Nanobody variants against L-idonate 5-dehydrogenase

An arginine in a loop near the target's N-terminus stood out at this site, its long, positively charged side chain meeting two loops of the starting nanobody. The target was L-idonate 5-dehydrogenase from Enterobacterales, possibly just one domain of it. All structures and changes in binding described here were computed, not measured.

Target sequence: MSNQQKITCKACFAFGEKDVRVAQRELEYSDREVLIKVECGGICGSDIHYYQHGRAGMSVLKHPMVVGHEFVGVVTKAPTGSALRVGQRVAVNPSQPCNACEYCLSGQQNLCSSMRFMGSAQFNPHVNGGFSEYVTATETQCIPYDTVSPR

Starting nanobody: QVQLQESGGGLVQAGDSLRLSCTTSGSTLSDLNAGWFRQAPGEEREFGASIDDYGRTYYADSVKGRFTISRDNAKNTVYLQMNSLKAEDTAVYYCAAKDAYPSYYRRPHTYWGQGTQVTVSS

Modelled complex:
Amino acid sequence: MSNQQKITCKACFAFGEKDVRVAQRELEYSDREVLIKVECGGICGSDIHYYQHGRAGMSVLKHPMVVGHEFVGVVTKAPTGSALRVGQRVAVNPSQPCNACEYCLSGQQNLCSSMRFMGSAQFNPHVNGGFSEYVTATETQCIPYDTVSPR
Amino acid sequence: QVQLQESGGGLVQAGDSLRLSCTTSGSTLSDLNAGWFRQAPGEEREFGASIDDYGRTYYADSVKGRFTISRDNAKNTVYLQMNSLKAEDTAVYYCAAKDAYPSYYRRPHTYWGQGTQVTVSS
């Protein structure tokens, strides 16, 4: 059982077609998750589609969603016993296997039947993305890299 | 090391109910996602049900509506309530568990129990 914590920050939300704005959010996370201060992100085709059409393919915005799935940042908190350290730079894998479905439990996480993807409206509630001052991710989503930033 | 022990299997009649238990040791259940798989003679192991550390549940279509998975973290035990049992539910039932929060140095690993036999006579 994990304790929940909260932080208030700003994020870039898609509210619907042609309606993308910075707004305040609350970010809830457990002490088992990595807290990351986002430094920079890239815009991808699906982010543009959420702005242009209020959807990406079949994934229709049903409520506001933080966009972005290509981003990097700095670890500000890490779970006890984690190999990640505060101040470490990471790229974040936006794919989130559930670790609980038949495929995840049988060791085939790449086939996860409930694969979540940051910045995607595929599920309801949607999965918030990385264009936020802070995000949370699992330890295995965090890929350490050298200090050379793409921006 | 995480260890899993199933119990509650046995011989029942079609239409009966049975409750399986899976007790974890070597780690607290609150850190794990868990589930049940089953294997009939001559068949491949198939998914039955699972439950994550938040209590979200997942079911195979063949058992949905008849089986209910639940967890009691205080007792380190996962339960499978099997109702309206059918002959095709006859199998060895295996408990499986996986770290809910895998670490960078610790590859995701699934732990398996030894299995408990469920036989449903028609």

Numbering runs sequentially along each chain, without an antibody scheme. At the start, the binder's CDR1 and CDR3 met that arginine, target R32. CDR2 lay against target A100, framework residues F37 and F47 covered the short helix holding target E102 and L105, and CDR3 reached across to target E139. A script chose the mutations, and each variant was built on the running best and compared with it.

The first variant changed R to H at position 56 in CDR2 and S to R at position 103 in CDR3. Binder R56 had sat near the like charge of target R116, while S103 only grazed target E139 and T140. The result was a predicted gain in affinity, and both mutations were carried forward. H56 made no lasting contact, but R103 formed a salt bridge with target E139 and a hydrogen bond to the backbone of target T80. Relieving a repulsion and adding an attraction could each have helped.

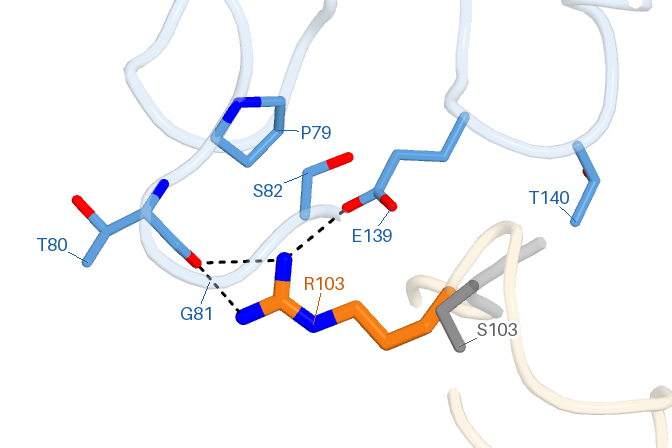
S to R at position 103 near target T80 and E139, with the old side chain gray, the new one orange and target residues blue. Each close-up shows one of several predicted models, with close polar atoms joined by dashes; only those that persist from model to model count as bonds in the text.

Next came Y to I at position 58 in CDR2 and P to T at position 102 in CDR3. The tyrosine had rested against target A100 and C101, and the proline against target N99. The predicted effect on binding was strongly detrimental. The complex could not be modelled with confidence. Losing a flat ring, or the proline's restraint on the loop, may have been responsible.

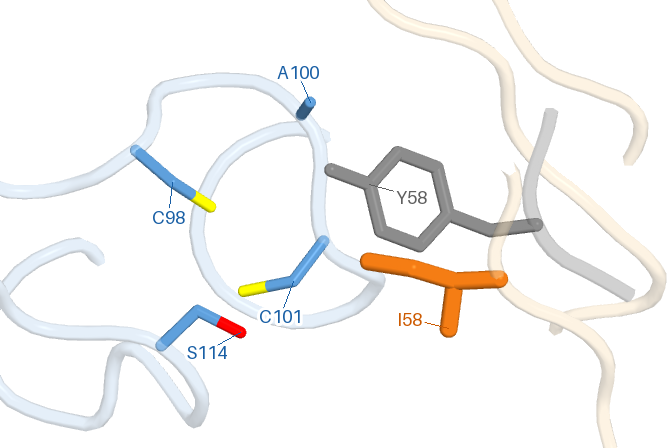
Y to I at position 58, beside target A100 and C101.

Another variant combined P to L at position 102, which touched target N99, with R to G at position 103, which held target T80 and E139. Grafting these onto the running best was predicted to loosen its grip greatly. No reliable placement emerged. The pair removed a salt bridge and probably made CDR3 more flexible, since glycine moves freely and leucine lacks proline's ring.

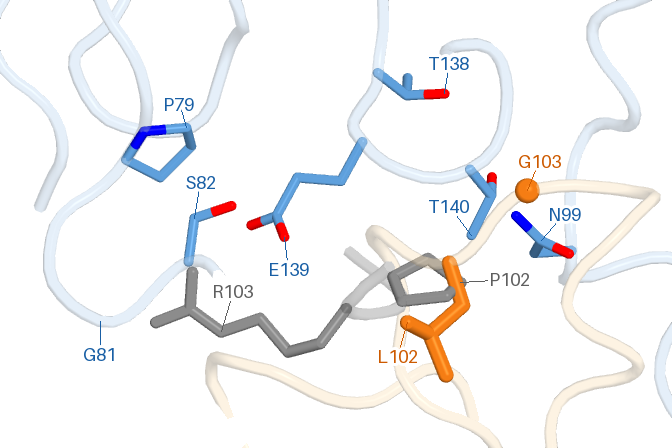
R to G at position 103 and P to L at position 102 near target N99 and E139, with the variant laid onto the earlier design's pose.

G to M at position 35 in CDR1 was paired with Y to L at position 101 in CDR3. The glycine had just brushed target L105, and the tyrosine had lain against target R32. The resulting complex was predicted to be far looser than with the running best. Its geometry was uncertain, but methionine may have lacked room where glycine fitted, and leucine may have suited the arginine less well.

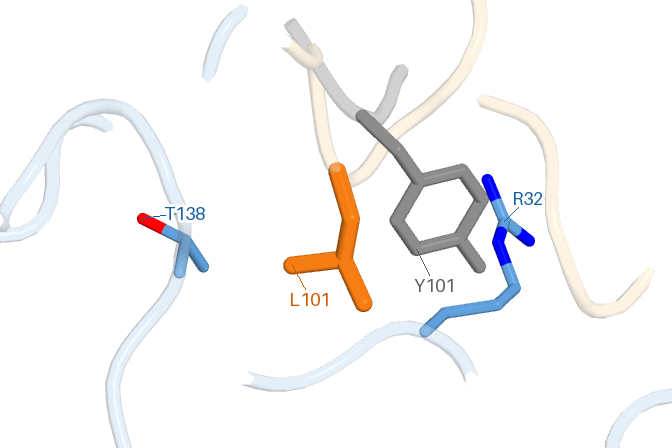
Y to L at position 101, beside target R32 and T138.

Y to F at position 58 came with Y to T at position 104 in CDR3. Binder Y58 had covered target A100 and C101, while Y104 touched target P144 and hydrogen-bonded through its backbone to target E139. This variant brought a predicted affinity gain and became the running best. F58 kept the same partners, so the hydroxyl appeared dispensable. T104 only skimmed target T140, and binder K98 gained contact with target L105. The smaller residue may have let CDR3 settle differently, though the contacts did not clearly explain the gain.

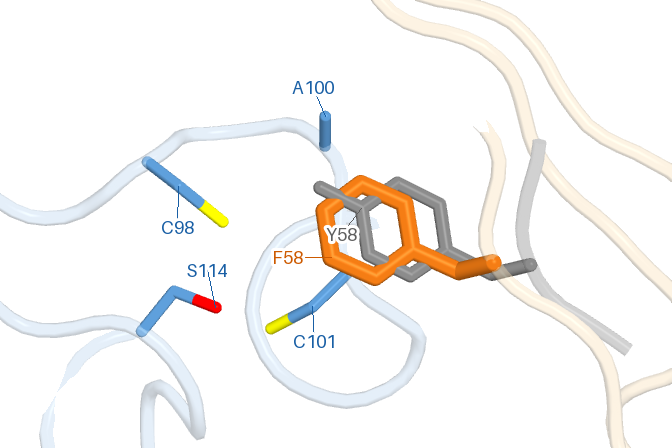
Y to F at position 58, beside target A100 and C101.

The following variant carried Y to M at position 101 and P to L at position 102, where the old residues had met target R32 and T140, respectively. Their effect on modelled binding was highly unfavorable. The binder shifted, with L102 still against target T140 and M101 only glancing off target E33, N99 and T138. Replacing the proline had again accompanied a large loss, suggesting that it shaped the loop.

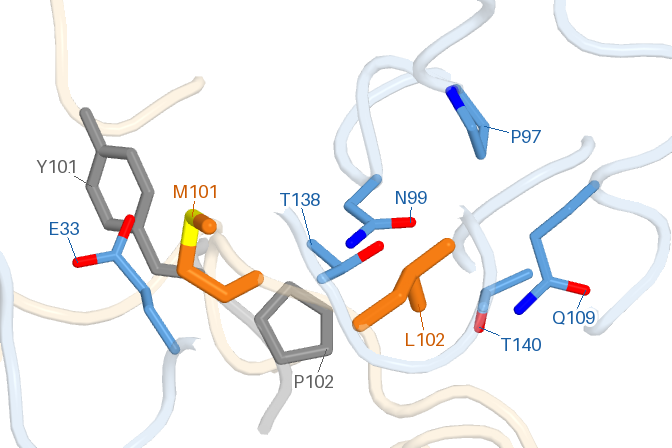
P to L at position 102 and Y to M at position 101 near target E33, T138 and T140, with the old binder laid onto the new pose.

In CDR1, D to S at position 31 was tried with N to Q at position 33. The aspartate had formed a salt bridge with target R32. The asparagine had nestled against target N99 and A100, hydrogen-bonding to the backbone of the former. Adding the pair was expected to weaken the binder's hold considerably. No dependable complex was found. Serine lacked the charge, and glutamine's extra carbon could have misplaced the amide.

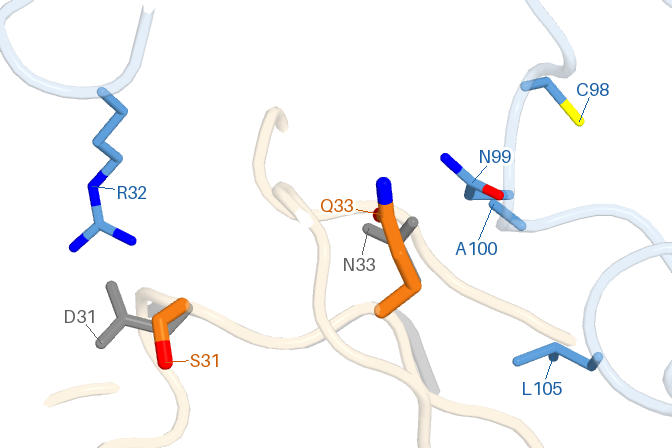
N to Q at position 33 and D to S at position 31, near target R32, N99 and A100.

F to D at position 58 was then combined with R to I at position 103. The phenylalanine had covered target A100 and C101, while the arginine bonded to target E139 and the backbone of target T80 and G81. The computed complex was likely much looser than before. Its arrangement remained unresolved. Putting a charge on a nonpolar patch and a hydrocarbon among polar partners plausibly mismatched both places.

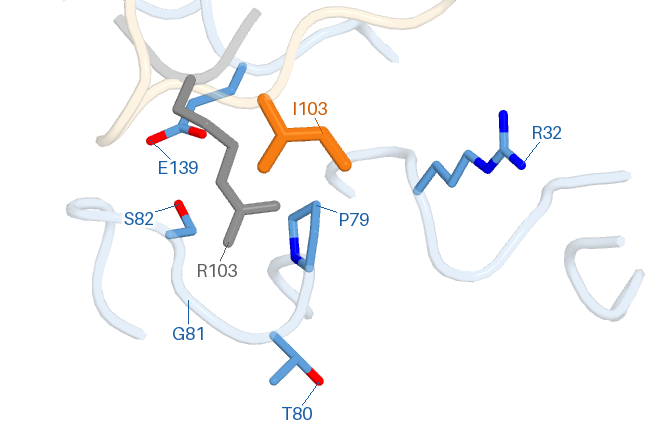
R to I at position 103, near target T80, G81 and E139.

In CDR3, K to R at position 98 accompanied R to S at position 103. The lysine had touched target N99, C104 and L105, with a hydrogen bond to the cysteine's backbone, and the arginine had held target T80, G81 and E139. Predicted affinity fell sharply. R98 retained the hydrogen bond and the leucine contact but no longer lay against target N99. S103 hardly reached target E139 and T140, and binder Y105 picked up target A83. The lost salt bridge and a poorer fit of the bulkier R98 may both have mattered.

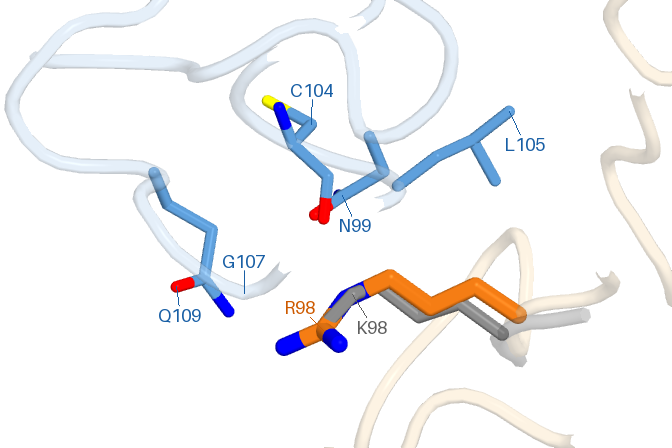
K to R at position 98, near target N99, C104 and L105.

Two reversions followed, F to Y at position 58, over target A100 and C101, and R to S at position 103, the partner of target T80, G81 and E139. The effect on predicted binding was detrimental. Y58 kept the ring's contacts and binder D31 gained some with target R32, but S103 made neither the salt bridge nor the hydrogen bonds. That loss seemed the likelier cause.

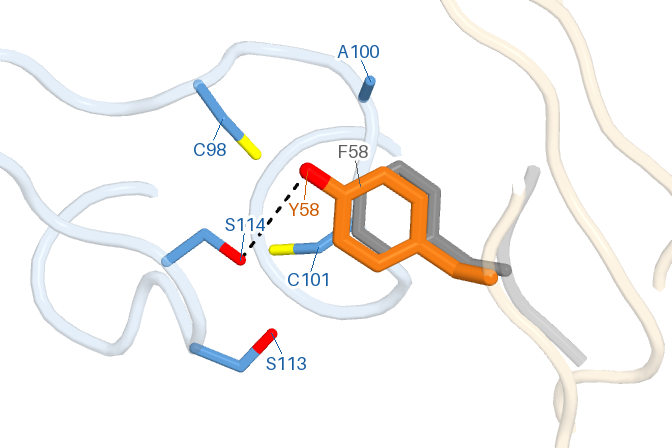
F to Y at position 58, beside target A100 and C101.

S to Y at position 50 in CDR2 was paired with Y to D at position 101. The serine had hydrogen-bonded to the backbone of target A100, and the tyrosine had leaned on target R32. Introducing both was predicted to slacken the grip severely. The binder could not be placed confidently. Tyrosine was probably too large for the serine's space, and any attraction between the new aspartate and target R32 did not rescue the variant.

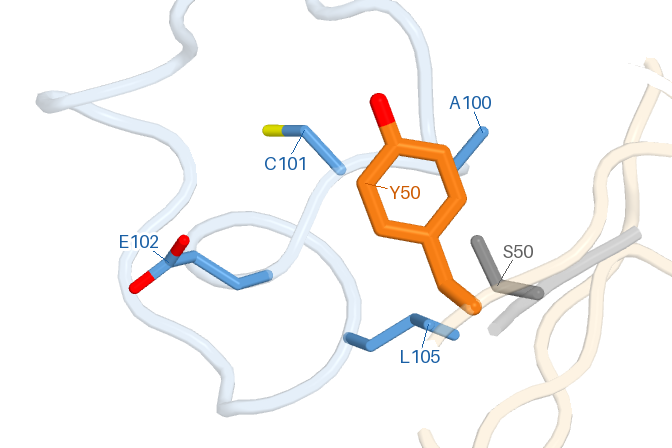
S to Y at position 50, near target A100, E102 and L105.

D to Q at position 31 and S to M at position 50 replaced the salt-bridge partner of target R32 and the hydrogen-bond partner of target A100. This complex was expected to be much weaker than that of the running best. Q31 found no stable partner. M50 touched target A100 without the hydrogen bond, while binder F58 lost target A100 and C101, suggesting that methionine had crowded the ring away.

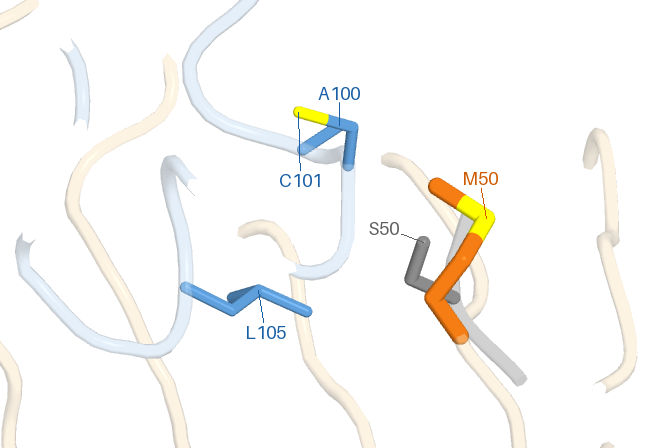
S to M at position 50, near target A100 and C101.

D to S at position 31 returned alongside G to D at position 35. The old residues had paired with target R32 and lightly touched target L105, respectively. The variant showed a large predicted loss of affinity. No trustworthy structure resulted, but removing a charge from beside an arginine and adding one near a leucine were both plausible costs.

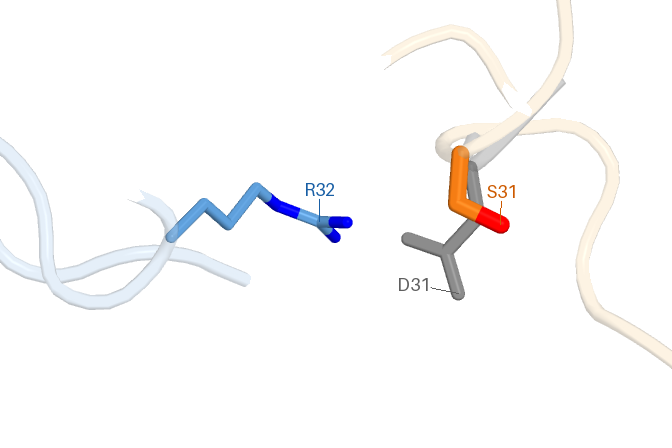
D to S at position 31 beside target R32, with the variant laid onto the earlier design's pose.

Next were K to H at position 98 and T to W at position 104. The lysine had reached target N99, C104 and L105, whereas the threonine scarcely met target T140. The computed effect on binding was markedly adverse. The binding mode was unclear. Histidine may have been too short to reach the backbone of target C104, and tryptophan may have crowded the loop.

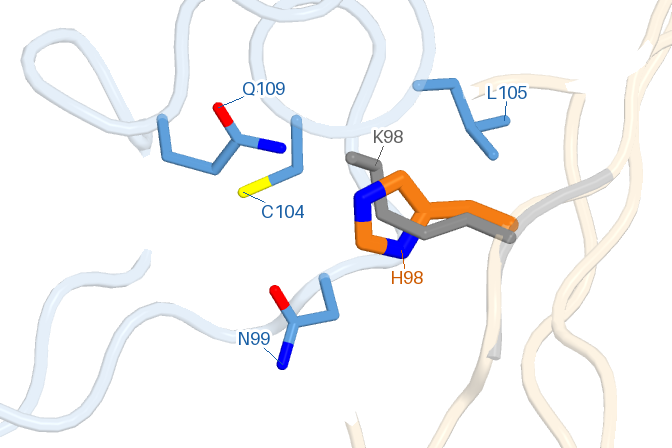
K to H at position 98, near target N99, C104 and L105.

R to N at position 103 came with T to L at position 110 in CDR3. The arginine had engaged target T80, G81 and E139, and the threonine had touched target L105 and hydrogen-bonded to its backbone. Grafting these on greatly loosened the modelled grip. N103 merely brushed target R32, and L110 lay against target L105 and S106 without the hydrogen bond. Binder K98 gained a bond to target N99 but stopped pressing against target C104 and L105. The new contacts apparently could not replace the polar anchors.

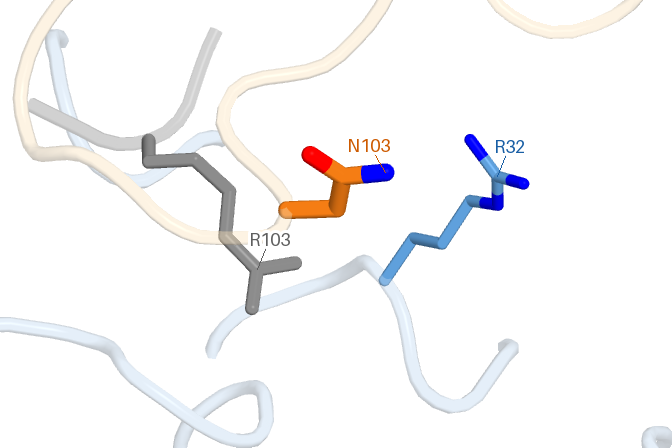
R to N at position 103 near target R32, with the old binder laid onto the new pose.

R to S at position 103 was also tried with T to Y at position 104, replacing the partner of target T80, G81 and E139 and a residue that grazed target T140. The complex was predicted to be looser than with the running best. S103 made only faint contact. Y104 regained target P144 and binder Y105 met target A83, but binder K98 lost target L105. Three variants had now restored S103, and the one that also carried R98 fared worst, hinting at a separate cost there.

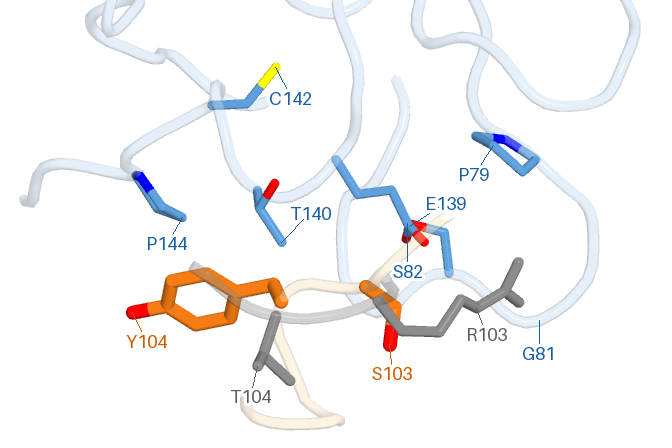
R to S at position 103 and T to Y at position 104, near target E139, T140 and P144.

A to S at position 100 in CDR3 was combined with Y to M at position 101. The alanine had been in marginal contact with target N99, and the tyrosine had rested on target R32. Predicted affinity rose, and this variant became the running best. S100 hydrogen-bonded to target R32, as did the backbone of M101, which also lay against target R32, E33 and T138. Binder D99 added a salt bridge to the arginine, and D31 made further contact with it. This network probably explained the gain. Methionine's earlier poor showing therefore seemed tied to its company, with L102 present and S100 absent.

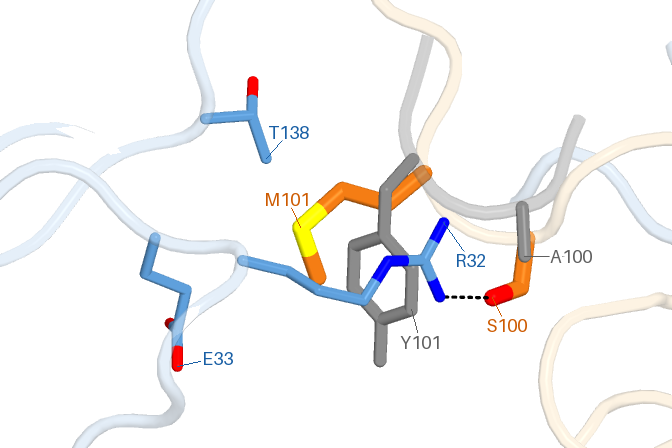
Y to M at position 101 and A to S at position 100, near target R32, E33 and T138.

D to Q at position 31 was then paired with R to K at position 103. The aspartate had bridged to target R32, and the arginine had bonded to target T80, G81 and E139. The predicted effect on binding was unfavorable. Q31 still touched target R32 but made no salt bridge, and binder M101 lost its backbone bond there. K103 kept the bridge to target E139 without the hydrogen bonds to target T80 and G81. Either set of losses could have contributed.

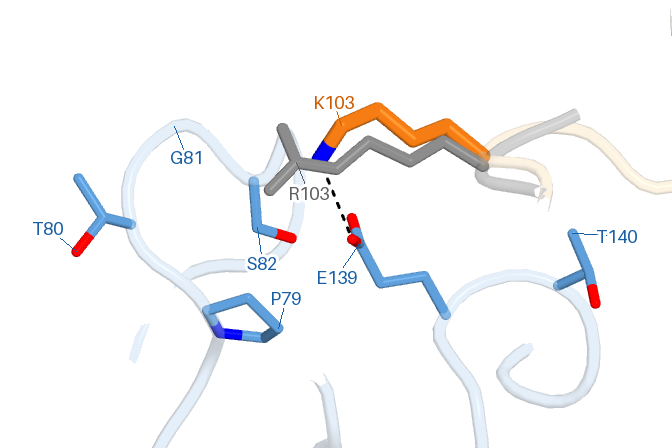
R to K at position 103, near target T80, G81 and E139.

The best design overall was the one that introduced S100 and M101, and it also carried H56, F58, R103 and T104. It was predicted to bind far better than the starting nanobody, with moderate confidence in the modelled interface.

Final nanobody: QVQLQESGGGLVQAGDSLRLSCTTSGSTLSDLNAGWFRQAPGEEREFGASIDDYGHTFYADSVKGRFTISRDNAKNTVYLQMNSLKAEDTAVYYCAAKDSMPRTYRRPHTYWGQGTQVTVSS

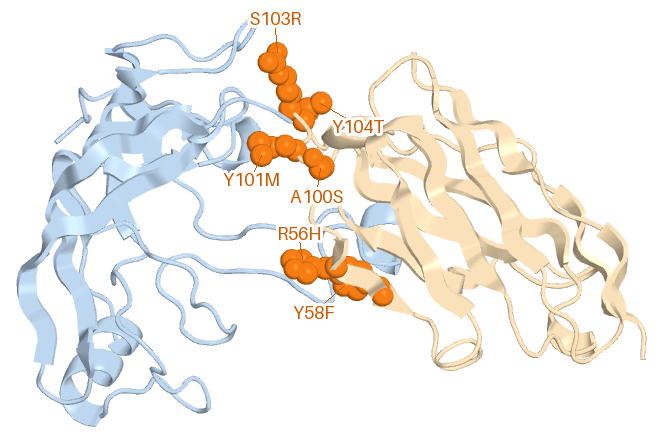
The whole final complex, with the target pale blue, the binder pale orange and side chains differing from the start as orange spheres.

Because mutations came in pairs, individual preferences remained inferences. The predictions favored surrounding target R32 with acidic and hydrogen-bonding groups, supplied by binder D31, D99 and S100, with M101 alongside. They favored arginine at binder position 103, able to reach both target E139 and the backbone of target T80 and G81. Around target N99 through L105, they favored polar groups that met the backbone, namely binder N33, S50, K98 and T110, together with an aromatic ring at position 58 over target A100 and C101. Binder F37, F47 and Y105 also lined the interface but were never varied. The predictions argued against enlarging binder G35 or S50, replacing P102, removing the charge at position 31 or 103, and possibly against a bulky residue at position 104 or a positive charge at position 56 near target R116.